Side-chain choices in a minibinder against the bacterial UPF0225 protein EJ913_12665

The target, EJ913_12665: MPATAECPCRSGKTLEACCGPYLAGLPAPTAEALMRSRYSAFSTGDIDYLRETLLPSTRDDFNREEVEAWAKNSTWTGLEIRGTEAGQPGDSEGVVEFVARFSMNGKPMTHHETSRFAHQDGRWYYVDGTLGARPRSGPKTGRNEPCPCGSGKKYKKCHGASV

The starting binder: QPKPQYPIFHGKFWRKLREKIKEKLKNLTPEIVEELQRYYSDATLIIILLFIIQEYEKKGVENLSPEEKIIYENAKKFFNYLISQ

The predicted pose of the binder on its target:
Amino acid sequence: MPATAECPCRSGKTLEACCGPYLAGLPAPTAEALMRSRYSAFSTGDIDYLRETLLPSTRDDFNREEVEAWAKNSTWTGLEIRGTEAGQPGDSEGVVEFVARFSMNGKPMTHHETSRFAHQDGRWYYVDGTLGARPRSGPKTGRNEPCPCGSGKKYKKCHGASV
Amino acid sequence: QPKPQYPIFHGKFWRKLREKIKEKLKNLTPEIVEELQRYYSDATLIIILLFIIQEYEKKGVENLSPEEKIIYENAKKFFNYLISQ
Repeated sequence: MPATAECPCRSGKTLEACCGPYLAGLPAPTAEALMRSRYSAFSTGDIDYLRETLLPSTRDDFNREEVEAWAKNSTWTGLEIRGTEAGQPGDSEGVVEFVARFSMNGKPMTHHETSRFAHQDGRWYYVDGTLGARPRSGPKTGRNEPCPCGSGKKYKKCHGASV
Repeated sequence: QPKPQYPIFHGKFWRKLREKIKEKLKNLTPEIVEELQRYYSDATLIIILLFIIQEYEKKGVENLSPEEKIIYENAKKFFNYLISQ
């Protein structure tokens, strides 16, 4: 049964137990749940859901043809949540850092983003995002190692460059 | 005023990158290919080249200026090169 299939967002749950209710119109309870549902929508080509989950004031920037082209030309192969800030029930804002994996014509690629979300009128909405990770504590990436943002550049030439 | 917003697929970043890439595509050389691959991931380049190609195909290839035809053909060459690696 399609509803019992594994959720596209790779949560390990079935579609029905994960993104399915949100794709059908139920408000996502957290920023992460919304982000997972947007990934699922991307992987299945639900472009209307992607537009409708943008903060209403930002929808004029939505280019349906480009979003559709990216979705249609890609096979979406994985999602990793790298971290969250706020975005829980009762919060007004949230941040989700994620890596989305896809392929085009068999070439594997990644999209790494830190995205902002807002809770408005009982619903979470996507606001905007930046490519790559947020700075955080922990072991530093070596200067000559690949940047963790997924750009393919060396760290020293990407997020390890002076700001 | 709030900062301009950057939706994942249509922000100011992608608009600015598109114009920069179009300028480079006017005379695509191995040196320019190497330069772009040094600064940007293959994924970023493939996506922006896809957007440029689709923009021109929607406009209609017969309606492109001579310069736009050069950009379009070089975008397809670069896209195919990156995809095939």

All structures and binding effects described here are computed predictions, and none has been measured.

Q: The first round pairs Tyr40Asp with Leu50Asn. The binder's loop residue Tyr40 grazes target Ser151 and Lys153, while its Leu50, on helix 3, rests against target Ala69, Asn73 and Met104. What do two small polar replacements do?

A: Predicted binding is greatly reduced, so the starting design remains the incumbent. No reliable pose emerges. Losing a hydrophobic contact at position 50 is a plausible cause, but the two mutations cannot be separated.

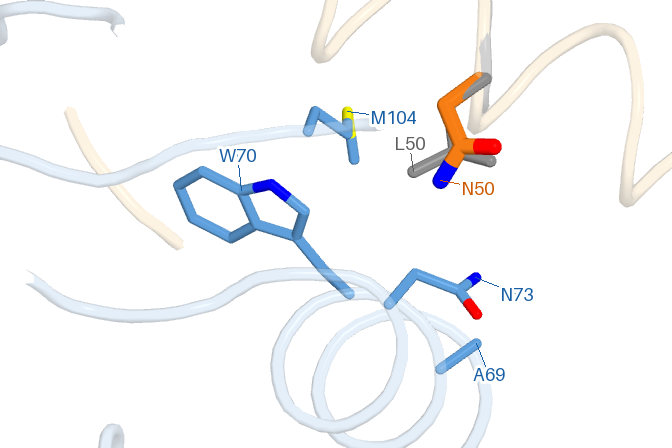
Leu50Asn, with the old side chain in gray, the new one in orange, and target Ala69, Trp70, Asn73 and Met104 in blue. Dashes in these pictures mark polar contacts in a single prediction; a bond that most other predictions lack is treated as absent in the text.

Q: Pro4 and Gln5, in the binder's opening loop, have no lasting contact with the target. How do Pro4Lys and Gln5Asn fare together?

A: Predicted binding is essentially unchanged, and neither is kept. Lys4 now lies against target Asp128 and Thr130, and Asn5 brushes Gly129 and Thr130, but these contacts apparently add little.

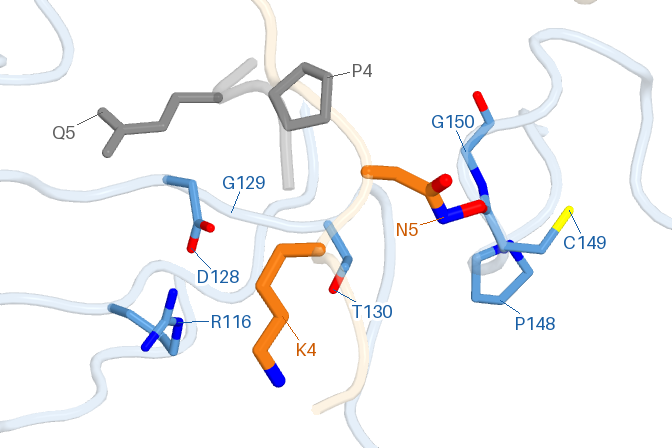
Pro4Lys and Gln5Asn near target Asp128, Gly129 and Thr130, with the old binder overlaid on the new pose.

Q: Binder Arg18, on helix 1, forms a salt bridge with target Glu66, and binder Leu50 covers target Ala69, Asn73 and Met104. What follows from Arg18Leu with Leu50Lys?

A: The variant falls far behind in the prediction and is dropped. It has no dependable pose. Removing a charge pair and putting a charge on a largely nonpolar patch could each be responsible.

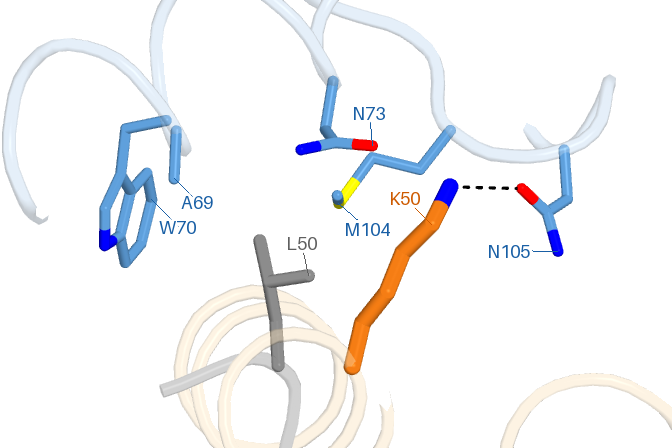
Leu50Lys beside target Ala69, Trp70, Asn73, Met104 and Asn105.

Q: Ala43, on the binder's helix 3, touches Met109 in a target strand. What happens with Ala43Lys?

A: Predicted binding is improved, and this becomes the incumbent. Lys43 lies against target Phe102 and Met109 and hydrogen bonds to His111. Lysine probably suits the site because its long hydrocarbon stem covers nonpolar surface while its amino tip reaches a polar partner.

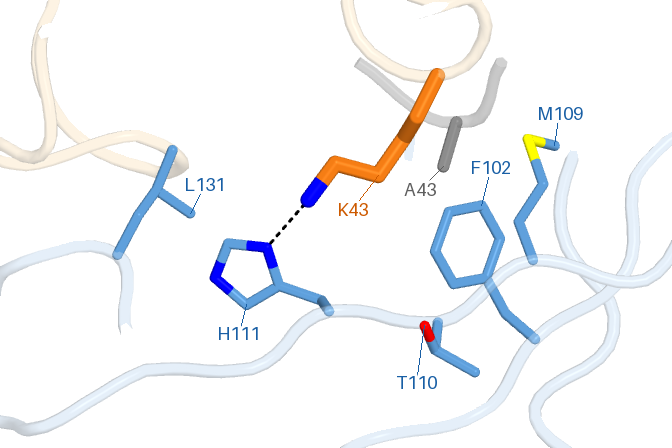
Ala43Lys among target Phe102, Met109, Thr110 and His111.

Q: In the incumbent, the binder's loop residue Ile8 sits against target Phe42 and Trp70. Does Ile8Leu make a difference?

A: Predicted binding stays about level, so Ile8 remains. Leucine meets the same two aromatic rings, and binder Pro7 gains contact with target Gly129. The site seems indifferent to where the side chain branches.

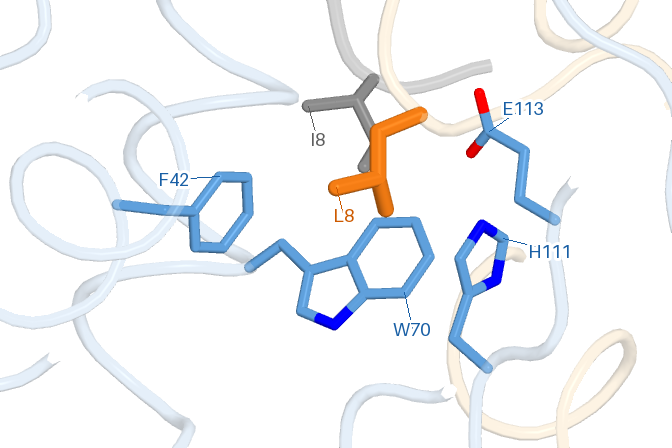
Ile8Leu with target Phe42, Trp70, His111 and Glu113.

Q: The binder's terminal residue, Gln85, makes a backbone hydrogen bond with target Lys107. How does Gln85Trp compare?

A: It is a poorer predicted binder and is set aside. Tryptophan finds no stable partner, and binder Phe79 loses target Met104, although binder Pro7 gains target Gly129. The bulky ring may unsettle this end of the binder.

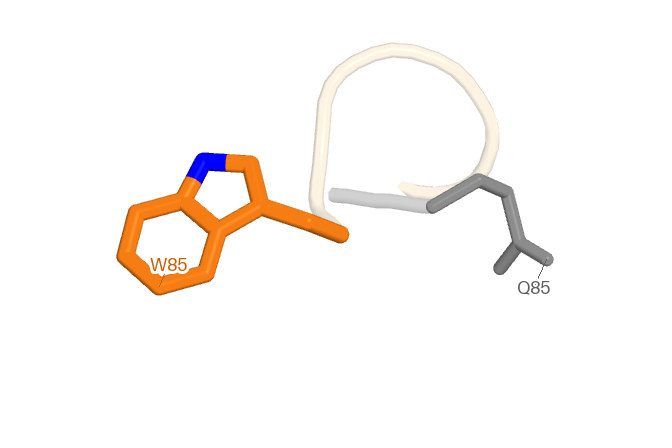
Gln85Trp, with the old binder overlaid on the new pose and no target residue near enough to draw.

Q: Phe51, on binder helix 3, contacts target Glu66, Ala69 and Trp70. Ile83, on binder helix 4, contacts target Met104, Asn105 and Lys107. What comes of Phe51Tyr with Ile83Tyr?

A: Predicted binding is sharply reduced, and the incumbent stands. The variant cannot be placed with confidence. A buried hydroxyl at 51 or excess bulk at 83 might explain this, but the round does not distinguish them.

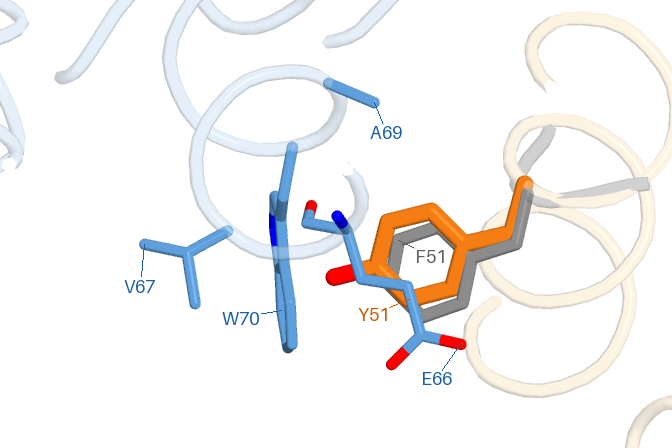
Phe51Tyr overlaid on the earlier pose, beside target Glu66, Val67, Ala69 and Trp70.

Q: His10, in the binder's opening loop, only skims target Asp61 in the incumbent. What does His10Ile do?

A: It comes out far behind in the prediction and is discarded. No trustworthy pose is found, and the faint original contact does not explain so large an effect. Perhaps the loop needs a polar residue here, or accommodates branching near the backbone poorly.

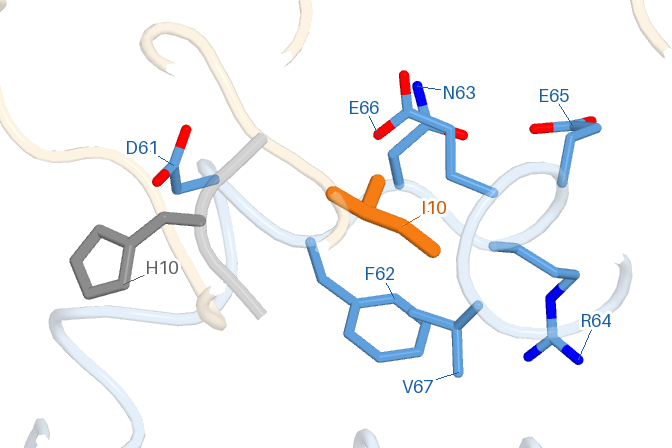
His10Ile overlaid on the earlier pose, along target residues Asp61 through Val67.

Q: This round combines Pro4Lys with Phe13Ser in the same loop. Binder Pro4 lightly touches target Gly129 and Thr130, and binder Phe13 has no consistent partner. Where does the pair land?

A: It comes out ahead in the prediction, and both mutations join Lys43 in the incumbent. The pose shifts, and binder Phe79 leaves target Met104. Ser13 makes a backbone-to-backbone hydrogen bond with target Asp61 and another hydrogen bond to Asn63, while Lys4 holds no steady contact. This suggests that serine helps seat the loop, although it is never tested alone.

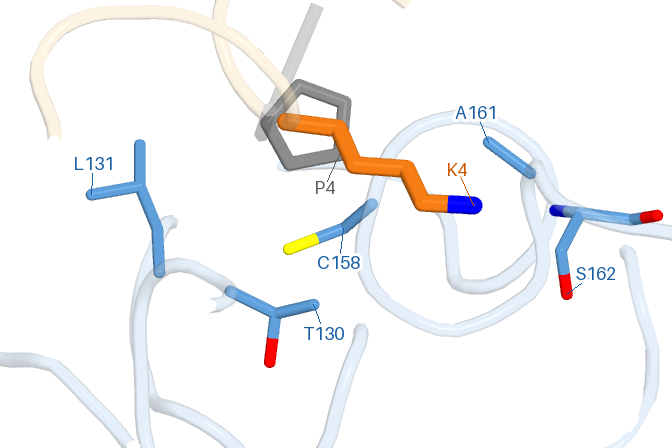
Pro4Lys with target Thr130, Leu131, Cys158, Ala161 and Ser162.

Q: The backbone of the binder's loop residue Gly11 hydrogen bonds to the backbone of target Asn63. What is the effect of Gly11Tyr?

A: The result is a much poorer predicted binder, so glycine stays. Tyr11 merely grazes target Asp61, Phe62 and Asn63, without the backbone bond. Binder Ile8 gains bonds to target His111 and Glu113, while binder Phe51 loses target Ala69. Glycine's small size and flexibility probably let the two backbones approach closely.

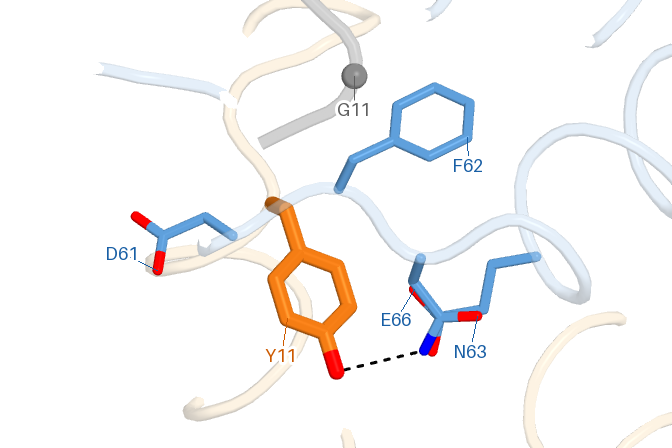
Gly11Tyr near target Asp61, Phe62, Asn63 and Glu66, with the old binder overlaid on the new pose.

Q: Binder Ile8 now makes only glancing contact with target Trp70, His111 and Glu113. How does the polar mutation Ile8Gln fare?

A: Predicted binding is effectively unchanged, and the incumbent is retained. Gln8 settles against target Trp70 and His111 and hydrogen bonds to the latter, but binder Lys43 loses a bond to the backbone of target Thr110. The gain and loss may cancel.

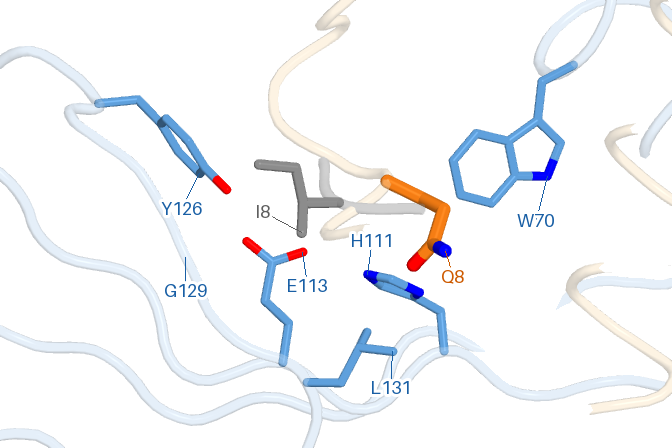
Ile8Gln among target Trp70, His111, Glu113 and Tyr126.

Q: Arg18, on binder helix 1, still pairs with target Glu66. What happens with Arg18Tyr alone?

A: Predicted binding is greatly reduced, and Arg18 is kept. No convincing pose remains. Tyrosine, like the leucine tried earlier, cannot offer glutamate a positive charge, which suggests that the salt bridge helps anchor the binder.

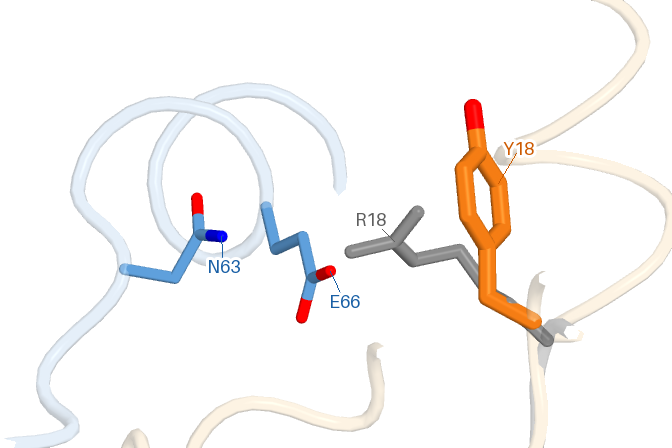
Arg18Tyr beside target Asn63 and Glu66.

Q: In the incumbent's current pose, binder His10 leans on target Tyr126. What does His10Asn bring?

A: It comes out behind in the prediction and is not adopted. Asn10 only brushes target Asp61, though binder Ile8 and Ile83 pick up target His111 and Asn105, respectively. With isoleucine also disfavored, the site probably benefits from histidine's combination of a flat ring and hydrogen bonding.

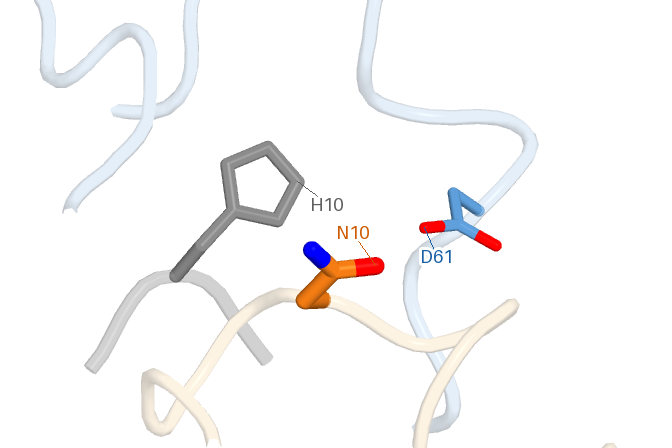
His10Asn near target Asp61, with the old binder overlaid on the new pose.

Q: Binder Phe51 lies against Glu66, Ala69 and Trp70 on a target helix. How does exchanging one ring for another, Phe51His, turn out?

A: This is a far poorer predicted binder, and Phe51 stays. The pose becomes uncertain. Histidine and the earlier tyrosine both add polar atoms, so the surface around target Trp70 appears to prefer a wholly nonpolar ring.

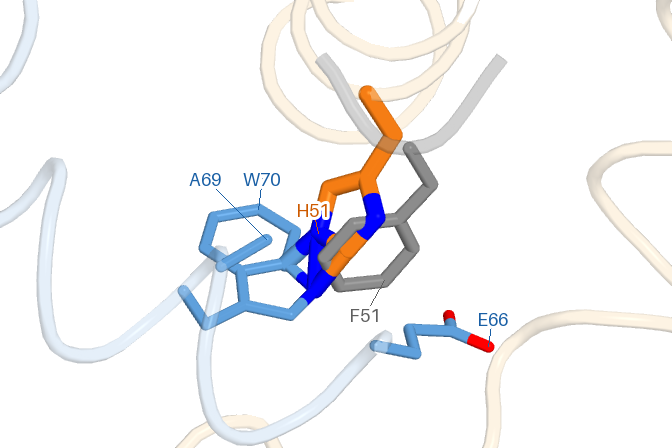
Phe51His facing target Glu66, Ala69 and Trp70.

Q: One turn along binder helix 3, Gln54 rests on target Ala69. What does shortening it through Gln54Ser do?

A: Predicted binding is improved, and Ser54 enters the incumbent. Serine scarcely reaches target Ala69. Binder Phe79 regains target Met104, while binder Ile47 and Phe51 lose target Trp70 and Ala69, respectively. These contacts do not readily explain the gain, though a smaller residue may let the helices settle more comfortably.

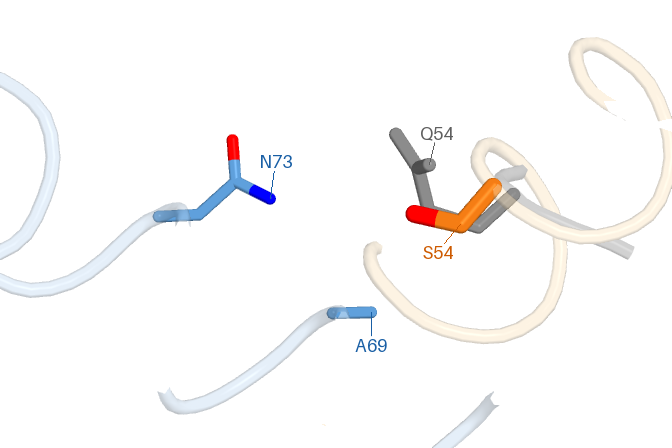
Gln54Ser beside target Ala69 and Asn73.

Q: The binder's loop residue Tyr6 just reaches target Leu131, as its Ser54 just reaches target Ala69. What about Tyr6Phe with Ser54Thr?

A: Predicted binding is reduced, and neither is carried forward. Phe6 skims target His111 and Leu131, and Thr54 presses on Ala69. Binder Trp14, Ile47 and Phe51 gain contacts along that target helix, but binder Phe9 loses target Trp70, and binder His10 loses target Leu54 and a hydrogen bond to Thr58. The loop's losses may outweigh the gains, with either mutation potentially responsible.

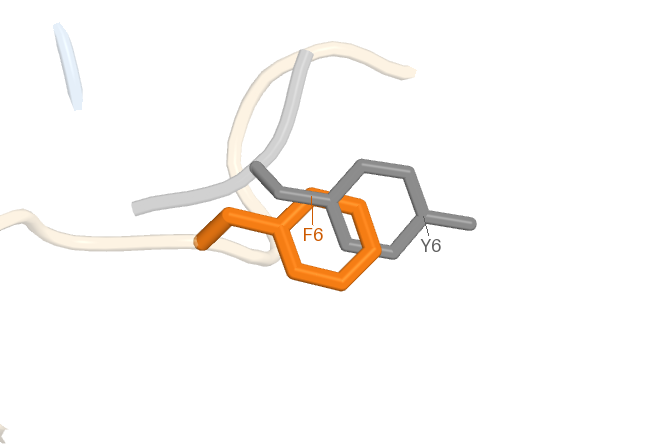
Tyr6Phe, with no target residue close enough to draw.

Q: Binder Leu50 still sits against target Ala69, Asn73 and Met104. How does a larger hydrophobic residue fare in Leu50Phe?

A: It lands far behind in the prediction, so leucine remains. Phe50 keeps those partners and adds target Trp70, and binder Ile8, Ile47 and Phe79 also gain contacts. However, binder Phe79 and Ile83 both lose target Met104. The ring may wedge helix 4 away from that methionine. Taken with the asparagine and lysine variants, this suggests that both size and hydrophobicity matter here.

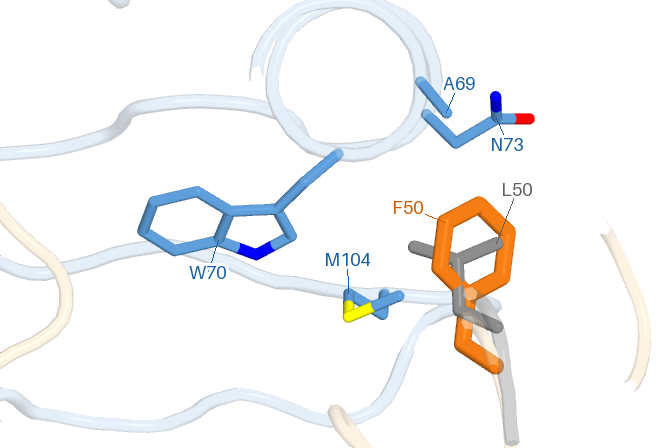
Leu50Phe among target Ala69, Trp70, Asn73 and Met104.

The best design overall carries Pro4Lys, Phe13Ser, Ala43Lys and Gln54Ser, and is a far better predicted binder than the start.

Its sequence: QPKKQYPIFHGKSWRKLREKIKEKLKNLTPEIVEELQRYYSDKTLIIILLFIISEYEKKGVENLSPEEKIIYENAKKFFNYLISQ

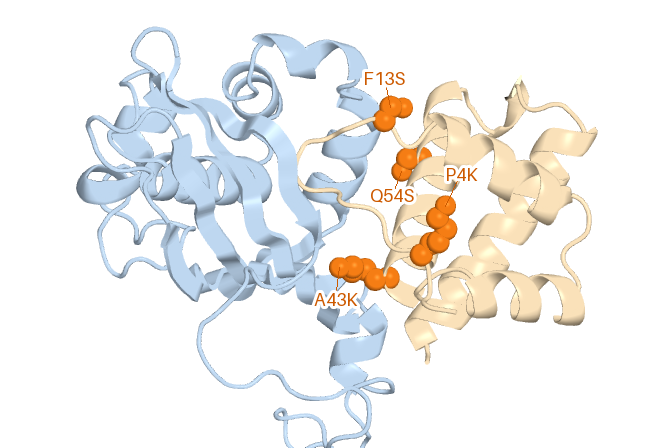
The final complex, with the target in pale blue, the binder in pale orange, and side chains that differ from the start as orange spheres.

The predictions favor a binder whose opening loop fits closely against the target. Binder Phe9, never varied, nestles among target Met35, Phe42, Trp70, Phe98, His111 and Tyr126. Histidine is preferred at binder position 10, where it meets target Leu54, Thr58 and Tyr126. Glycine at 11 and, probably, serine at 13 suit the hydrogen bonds to target Asp61 and Asn63. Position 8 tolerates isoleucine, leucine or glutamine.

On the binder's helices, the predictions favor arginine at 18 for target Glu66, lysine at 43 across target Phe102 and Met109, leucine at 50 by target Met104, phenylalanine at 51 against target Trp70, and a small serine at 54. Binder Lys58 pairs with target Glu65, while binder Phe79 and Ile83 cover target Met104. The changes to avoid, by these predictions, are removing the charge at 18, adding polarity at 51 and probably 50, and placing bulky rings at 11, 50 or 85, even when new contacts appear.